A histidine sits in a loop amid an otherwise helical site on this target, a J domain-containing protein from Microsporidia. Around it lie tyrosines, aliphatic side chains and several positive charges. The binder is a nanobody, numbered sequentially along its chain, as is the target. Every structure and outcome here is a computed prediction, and none has been measured.

Target sequence: MSYLNLSRNYTYSDLDQAYKQAIKKYHPIRTKTSTHLYKITSEYNYKKNQLKYNEYSVREVSVDEIERALCQCGHRYDLEMENDDIVECCWCSLKVKIVGRNRLE

Starting nanobody: QVQLQESGGGLVQAGGSLRLSCAASAALSNFIFMGWYRQAPGKERAAAAAAFSDGDTLAADSVKGRFTISRDNAKNTVYLQMNSLKPEDTAVYYCAALRIGGGAILYWGQGTQVTVSS

Computed backbone of the complex, before any changes:
């Protein structure tokens, strides 16, 4: 499913290194097809855009909707994270902010 | 835009040697890999050898031990040393490169003919 071997909180540098290793592992000399190069490059570009998106904005999702909410990539958010206000997509790590929580004054 | 220019092809007798060169219009550090593909008459283009930015290389089983790929970063050039050439090595040899951060598109040279006579 995933070509890129990445930790949860990967950087641009981690992403580039994973991309280089995947291209080498699935090079057409070994696989006799260029199909993997396309898939690896597509995953790389998608994850690179997700890192860029997280730098500029955090989409908001209400507390009442978060359990049902889907990331724009179609996967669910990881609701077991320690930071209750910010959660990540289980697949692409795109972040959303949970809103609508009440605080006692 | 990246341009790749091959040279060094020609006619050689079986058992002979040739060295192909591929000069790139950009520093070799811009590429995940550079390598050589070949297309024999009536066959699909296939990868023969590749050199990666970390210094690793790959070679197809059909050319292992006979073909050696190397890089000269100062000249932005990749070489293919072809030894113990066989008639089945007759093909057009294409330089190819995959750029870091680009799309999924390989850059290609125009090709150089290698003909191995018996």
């Amino acid at each position: 499913m995933s070509y890129l071997n990445l930790s949860r909180n990967y950087t641009y540098s981690d992403l580039d290194q994973a991309y280089k290793q995947a291209i080498k592992k699935y090079h057409p000399i070994r696989t006799k097809t260029s199909t993997h190069l396309y898939k690896i490059t597509s995953e790389y570009n998608y994850k690179k855009n997700q890192l860029k998106y997280n730098e500029y904005s955090v989409r908001e999702v209400s507390v009442d909707e978060i359990e049902r909410a889907l990331c724009q990539c179609g996967h669910r958010y990881d609701l077991e994270m320690e930071n209750d206000d910010i959660v990540e997509c289980c697949w692409c790590s795109l972040k959303v902010k949970i809103v609508g929580r009440n605080r006692l004054e | 835009q990246v341009q790749l220019q091959e040279s060094g092809g020609g006619l050689v007798q079986a058992g002979g040697s040739l060295r192909l060169s591929c000069a790139a219009s950009a520093a070799l550090s811009n590429f995940i890999f550079m390598g050589w593909y070949r297309q024999a008459p009536g066959k699909e283009r296939a990868a023969a050898a590749a050199a990666f930015s970390d210094g690793d290389t790959l070679a197809a089983d059909s050319v292992k031990g006979r073909f050696t790929i190397s890089r000269d970063n100062a000249k932005n050039t990749v070489y293919l040393q072809m030894n113990s050439l066989k008639p089945e090595d007759t093909a057009v040899y294409y330089c190819a490169a995959l750029r870091i951060g680009g799309g999924a598109i390989l850059y290609w040279g125009q090709g150089t003919q290698v003909t191995v006579s018996s």

In the starting model, the binder's F33 (CDR1) and A50, F52 and L58 (CDR2) surround that histidine, the target's H27. The binder's D54 and D56 form salt bridges with target K24, while its CDR3 touches target I23, Y38 and T41. Each mutant is built on the reference, meaning the best design so far, and compared with it.

Following I32L, S53Y and G102S, the target is predicted to be bound about as well as by the reference. In CDR1, L32 rests on target Y19, K20 and I23, just as isoleucine does. In CDR2, Y53 lies against target K20, which serine only grazes, while S102 in CDR3 remains peripheral. CDR3 gains contact with target Y19 and a backbone hydrogen bond to K48, but binder A104 leaves target Y38 and T41, and binder A50 leaves target H27. Gains and losses may cancel, and the edits are dropped.

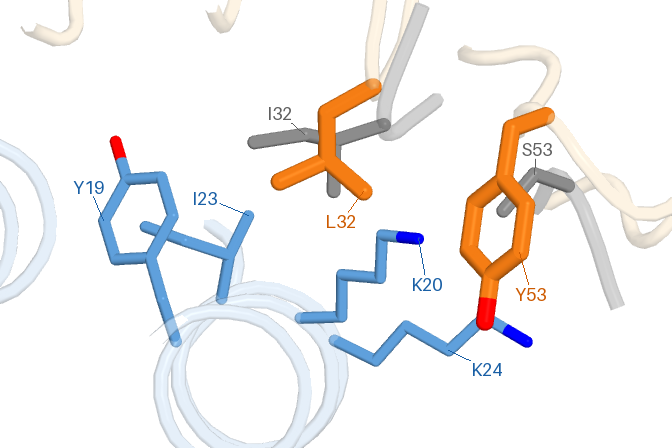
I32L and S53Y beside target Y19, K20, I23 and K24, with old side chains gray, new ones orange and target residues blue. Only one of the repeated predictions is pictured each time, with dashes for its possible hydrogen bonds; the description keeps to bonds found in a majority of the models.

Under F52R, D54V and A104G, the computed affinity moves sharply downward. The mutant cannot be placed on the target with confidence, so its contacts are unknown. The edits remove a ring that lies on target I23, K24 and H27, a salt bridge to K24, and a methyl group touching Y38 and T41. Arginine near the target's lysine could add repulsion, but no single edit can be blamed.

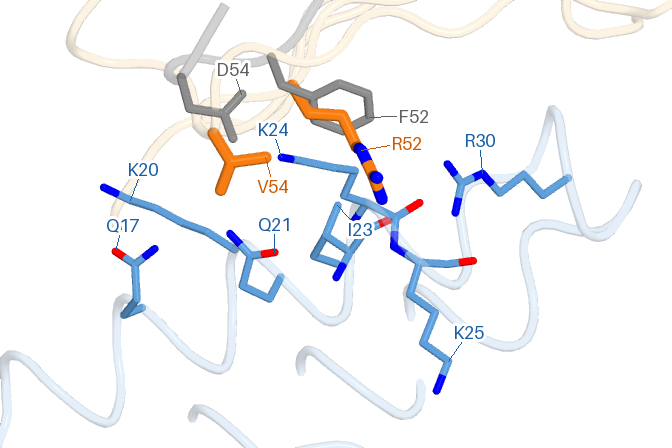
F52R and D54V, laid onto the earlier design's pose, near target K20, I23, K24 and R30.

Under I32V, modelled binding to the target is better. Valine is one carbon smaller than isoleucine yet keeps the contacts with target Y19, K20 and I23. The difference appears in CDR3, where the binder's I100 now settles against target D16 and Y19. Trimming one side chain may give a neighboring loop room to approach the same helix. This mutant becomes the reference.

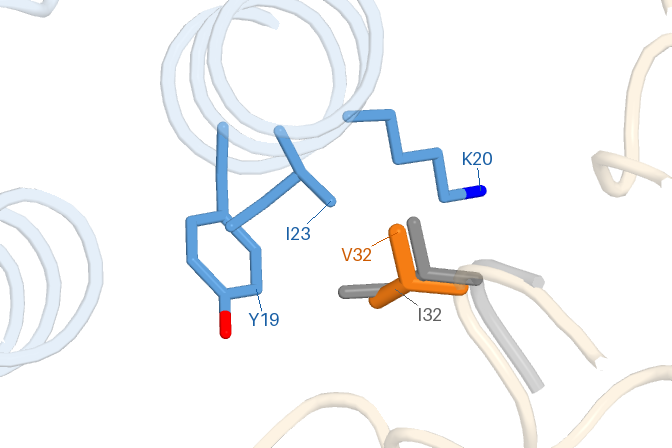
I32V with target Y19, K20 and I23.

The I100L mutant is set against the new reference, and its predicted binding is indistinguishable. Leucine keeps this CDR3 position on target D16 and Y19 and also reaches Y44. The two side chains are isomers with similar hydrophobicity, and an extra contact need not bring a detectable gain. The reference keeps I100.

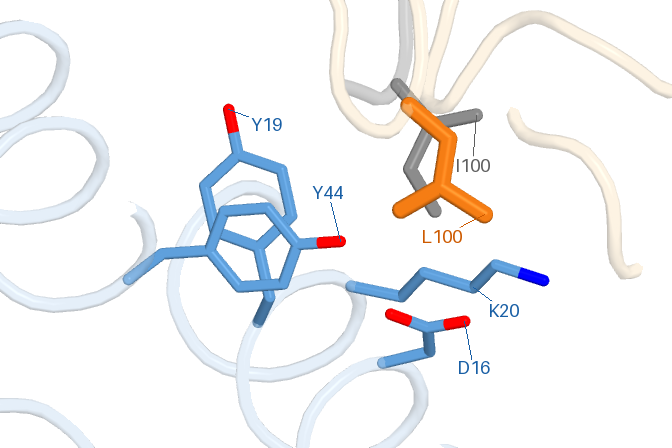
I100L with target D16, Y19, K20 and Y44.

Together, M34I, I100L and A104P are expected to improve binding. L100 again touches target D16, Y19 and Y44. Position 34, in CDR1, has no lasting contact with the target as either residue. Proline at 104 gives up alanine's contacts with target Y38 and T41, and the binder's I105 takes them over.

Since I100L alone is neutral, the gain probably involves one or both of the other edits. Proline restricts the backbone and may help CDR3 present the larger I105, while I34 could alter packing within the nanobody, but neither is tried alone. All three edits enter the reference.

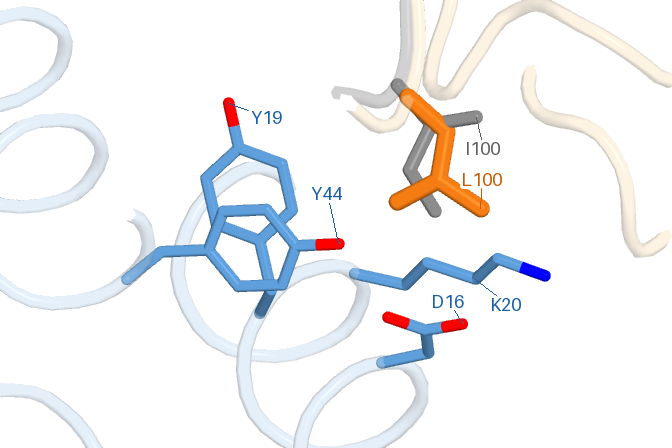
I100L, as modelled in the triple mutant, with target D16, Y19, K20 and Y44.

Versus this reference, the F52D mutant is probably a far weaker binder. Phenylalanine lies against target K24 and H27, whereas aspartate forms a salt bridge with K24 and loses the histidine. Other contacts shift too: the binder's F33, A50 and I105 lose target L37, H27 and Y38 respectively, although CDR3 makes new contacts with Y19 and T41. A charge pair is apparently poor compensation for the broad nonpolar face of the ring, especially when two binder aspartates already serve that lysine.

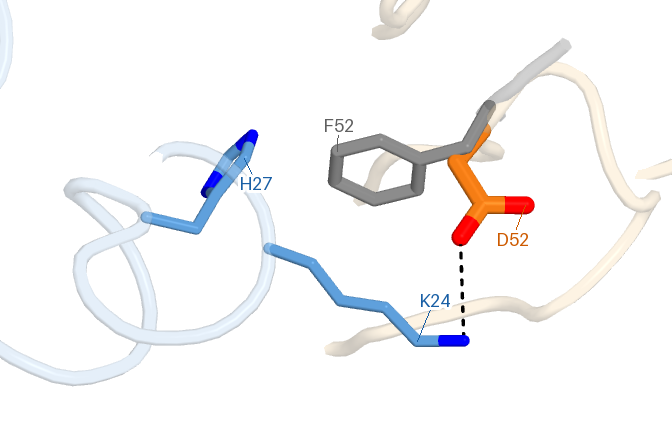
F52D with target K24 and H27.

Following D54E, the target is predicted to be held as well as by the reference. The longer acid trades its salt bridge with target K24 for a hydrogen bond to target Q17. That particular bridge seems replaceable, perhaps because the binder's D56 still pairs with the lysine. D54 stays.

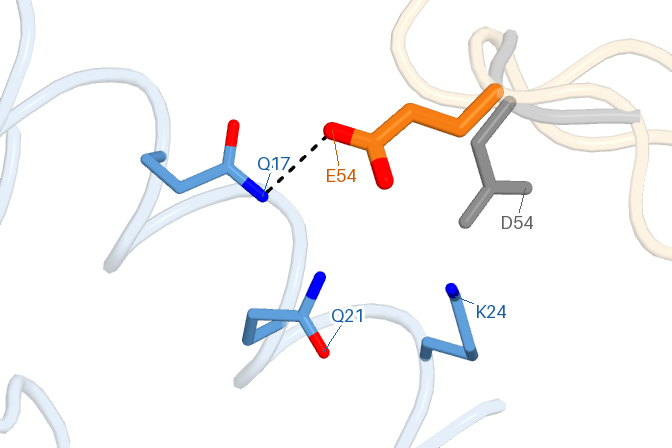
D54E with target Q17, Q21 and K24.

Under A50F, the computed affinity moves downward. Both side chains touch target H27, so the large ring finds no new partner, and the binder's D56 loses its packing against target K24. With several binder residues already gathered around the histidine, there may be room here only for something small. The reference keeps alanine.

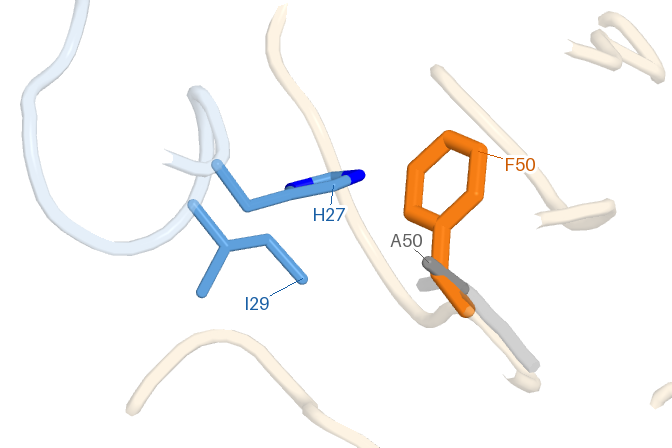
A50F with target H27 and I29.

Under L58D, L98N and L100F, predicted binding is essentially unaffected. Leucine at 58 touches target H27, I29 and R30. Aspartate keeps I29, loses H27 and forms a salt bridge with R30. That arginine also gains a backbone hydrogen bond from binder A59 and a salt bridge with binder D61, but comes close to the positive charge of binder K64.

In CDR3, N98 swaps leucine's packing on target I23 for a hydrogen bond to target Y19, and F100 adds target K20 to the contacts leucine makes. New polar bonds must pay for displacing water, which may be why these bring no net gain. None of the edits is kept.

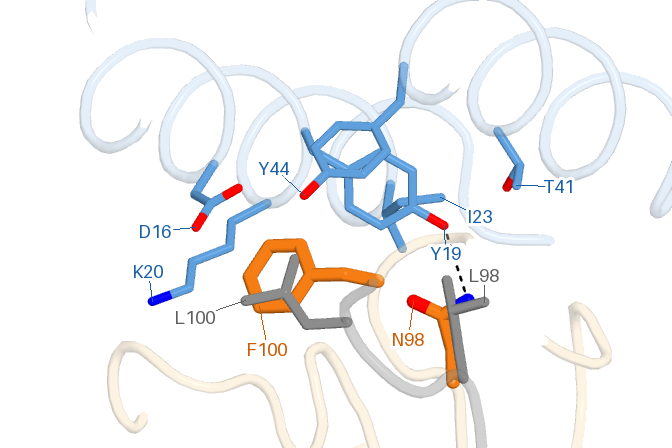
L100F and L98N with target D16, Y19, K20, I23, T41 and Y44.

The mutant carrying F33Y, L98D and I105T is set against the reference, and its modelled binding proves inferior. Y33 still lies on target I23 and H27 and adds a hydrogen bond to the histidine, but loses L37. D98 only brushes target Y19 and I23, and T105 lets go of Y38 and T41. Elsewhere, contacts with target P28 and Y44 are lost as a few others form. All three edits make a hydrophobic side chain more polar, so lost nonpolar packing is a plausible shared cause.

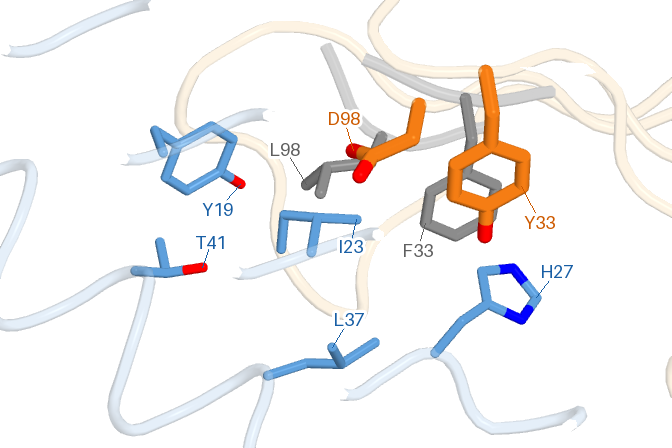
F33Y and L98D with target Y19, I23, H27, L37 and T41.

F52Q is expected to weaken binding greatly. Glutamine still lies along target K24 but no longer touches H27. The binder's L58 also loses target R30, while its I105 picks up target L37. Because glutamine is neutral, the similar drop with aspartate is unlikely to be due to charge alone. Both lack the phenyl ring and its contact with the histidine.

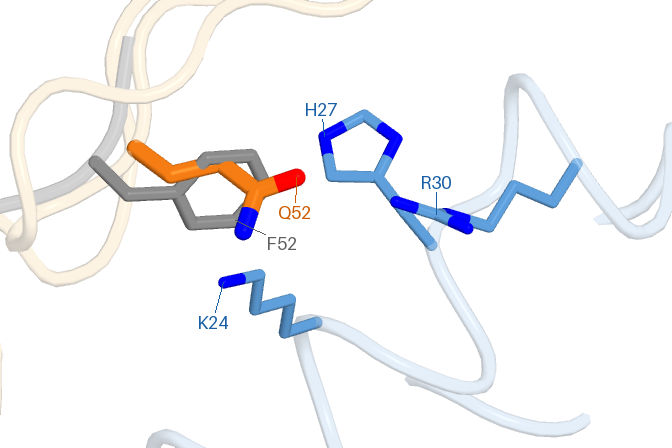
F52Q with target K24, H27 and R30.

Versus the reference, the F33L mutant is probably much the weaker binder. Phenylalanine spans target I23, H27 and L37, while leucine reaches only the first two. The binder's framework residue A47 also loses target P28, though its F52 gains target I23. Hydrophobicity alone is evidently not enough at position 33, and the reach and flat shape of the ring seem to matter.

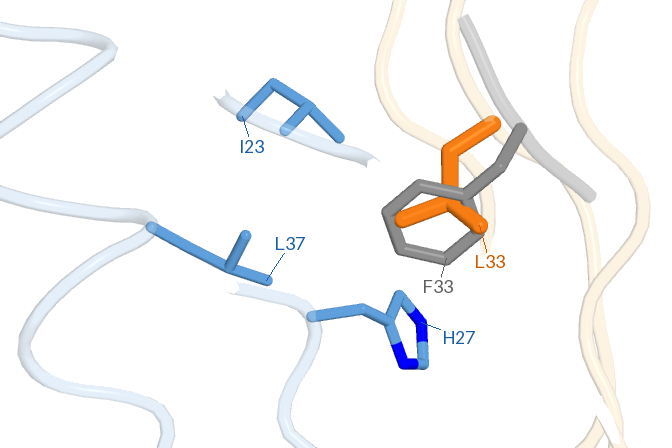
F33L with target I23, H27 and L37.

Following F33Y, G101R and I105T, the target is predicted to be bound less well than by the reference. Y33 again misses target L37, this time without a hydrogen bond to H27. T105 again leaves target Y38 and T41, although the binder's P104 picks up T41. In CDR3, R101 only skims target K48, a like charge. Both mutants containing F33Y and I105T fare worse, which casts suspicion on that pair without separating its members.

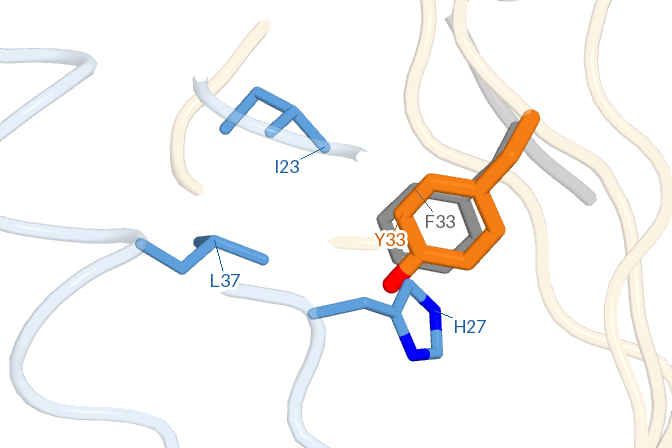
F33Y with target I23, H27 and L37.

Under A59L, the computed affinity does not move appreciably. This CDR2 position makes only glancing contact with target I29, whether it holds alanine or leucine. Added hydrophobic bulk seems to offer little where it does not meet the target, and A59 stays.

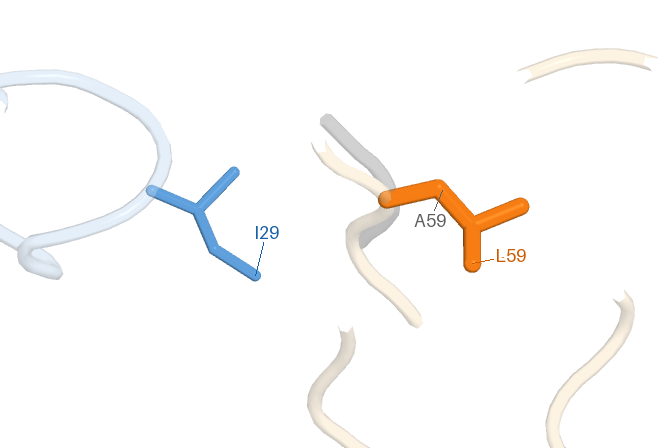
A59L with target I29.

Under F52Y, S53G and L106P, modelled binding is far worse. Y52 keeps phenylalanine's contacts with target K24 and H27. G53 loses a marginal contact with target K20, and P106, in CDR3, gives up leucine's packing on target L37. The binder's D56, L58 and L100 lose packing on target K24, H27 and Y44 respectively, while its P104 gains target Y38 and T41. The added hydroxyl may fit poorly, or the glycine and proline may reshape their loops, so tyrosine cannot be judged alone.

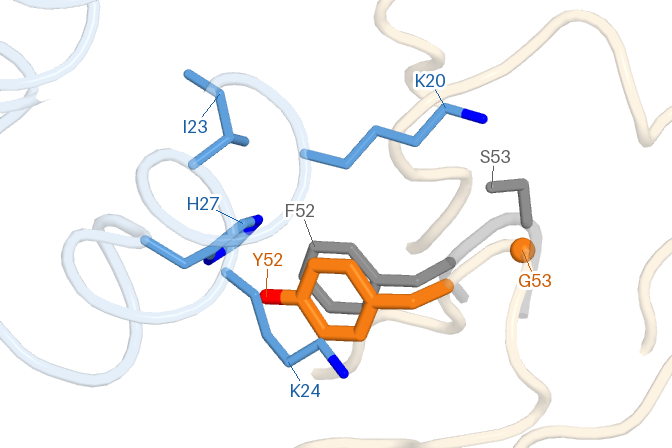
F52Y and S53G with target K20, I23, K24 and H27.

The L58E mutant is set against the reference, and its predicted binding is about equal. Like aspartate, glutamate keeps target I29, loses H27 and forms a salt bridge with R30. The binder's A50 also leaves the histidine, while its D54 gains packing on target K24. The charge pair appears to offset the lost packing and no more, so L58 stays.

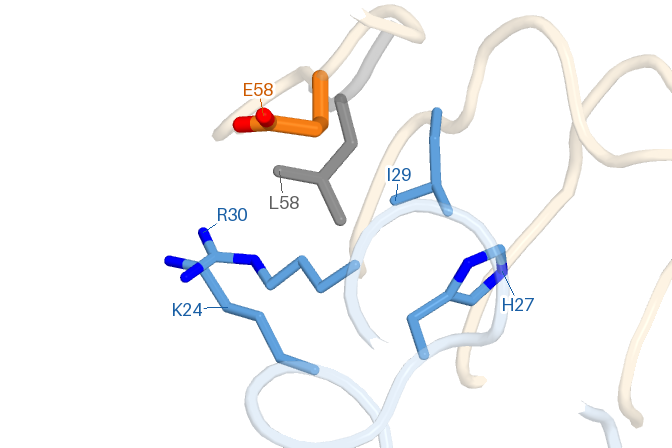
L58E with target K24, H27, I29 and R30.

The best design overall carries I32V, M34I, I100L and A104P. It is predicted to bind far better than the starting nanobody, and its interface is modelled with confidence.

Final sequence: QVQLQESGGGLVQAGGSLRLSCAASAALSNFVFIGWYRQAPGKERAAAAAAFSDGDTLAADSVKGRFTISRDNAKNTVYLQMNSLKPEDTAVYYCAALRLGGGPILYWGQGTQVTVSS

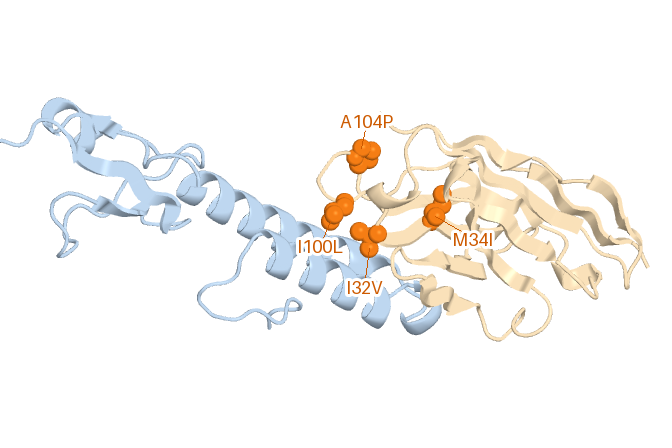
The whole final complex, with the target pale blue, the binder pale orange and side chains that differ from the start as orange spheres.

For this target, the predictions favor a nonpolar, aromatic core around H27. Binder positions 33 and 52 do best as phenylalanine, the first spanning target I23, H27 and L37 and the second covering K24 and H27. Their neighbors do best small, with alanine at 50 and valine at 32. In CDR3, the favored arrangement puts leucine at 100 against target D16, Y19 and Y44, isoleucine at 105 against Y38 and T41, and leucines at 98 and 106 against I23 and L37. P104 and I34 accompany this arrangement, with their separate contributions unresolved.

The predictions are more permissive at the rim. Acids at binder positions 54 and 56 complement target K24, with glutamate tolerated at 54, and position 58 accepts leucine or an acid facing target R30. They argue against replacing either core phenylalanine, putting a bulky ring at 50, or giving up central nonpolar packing for a salt bridge or hydrogen bond.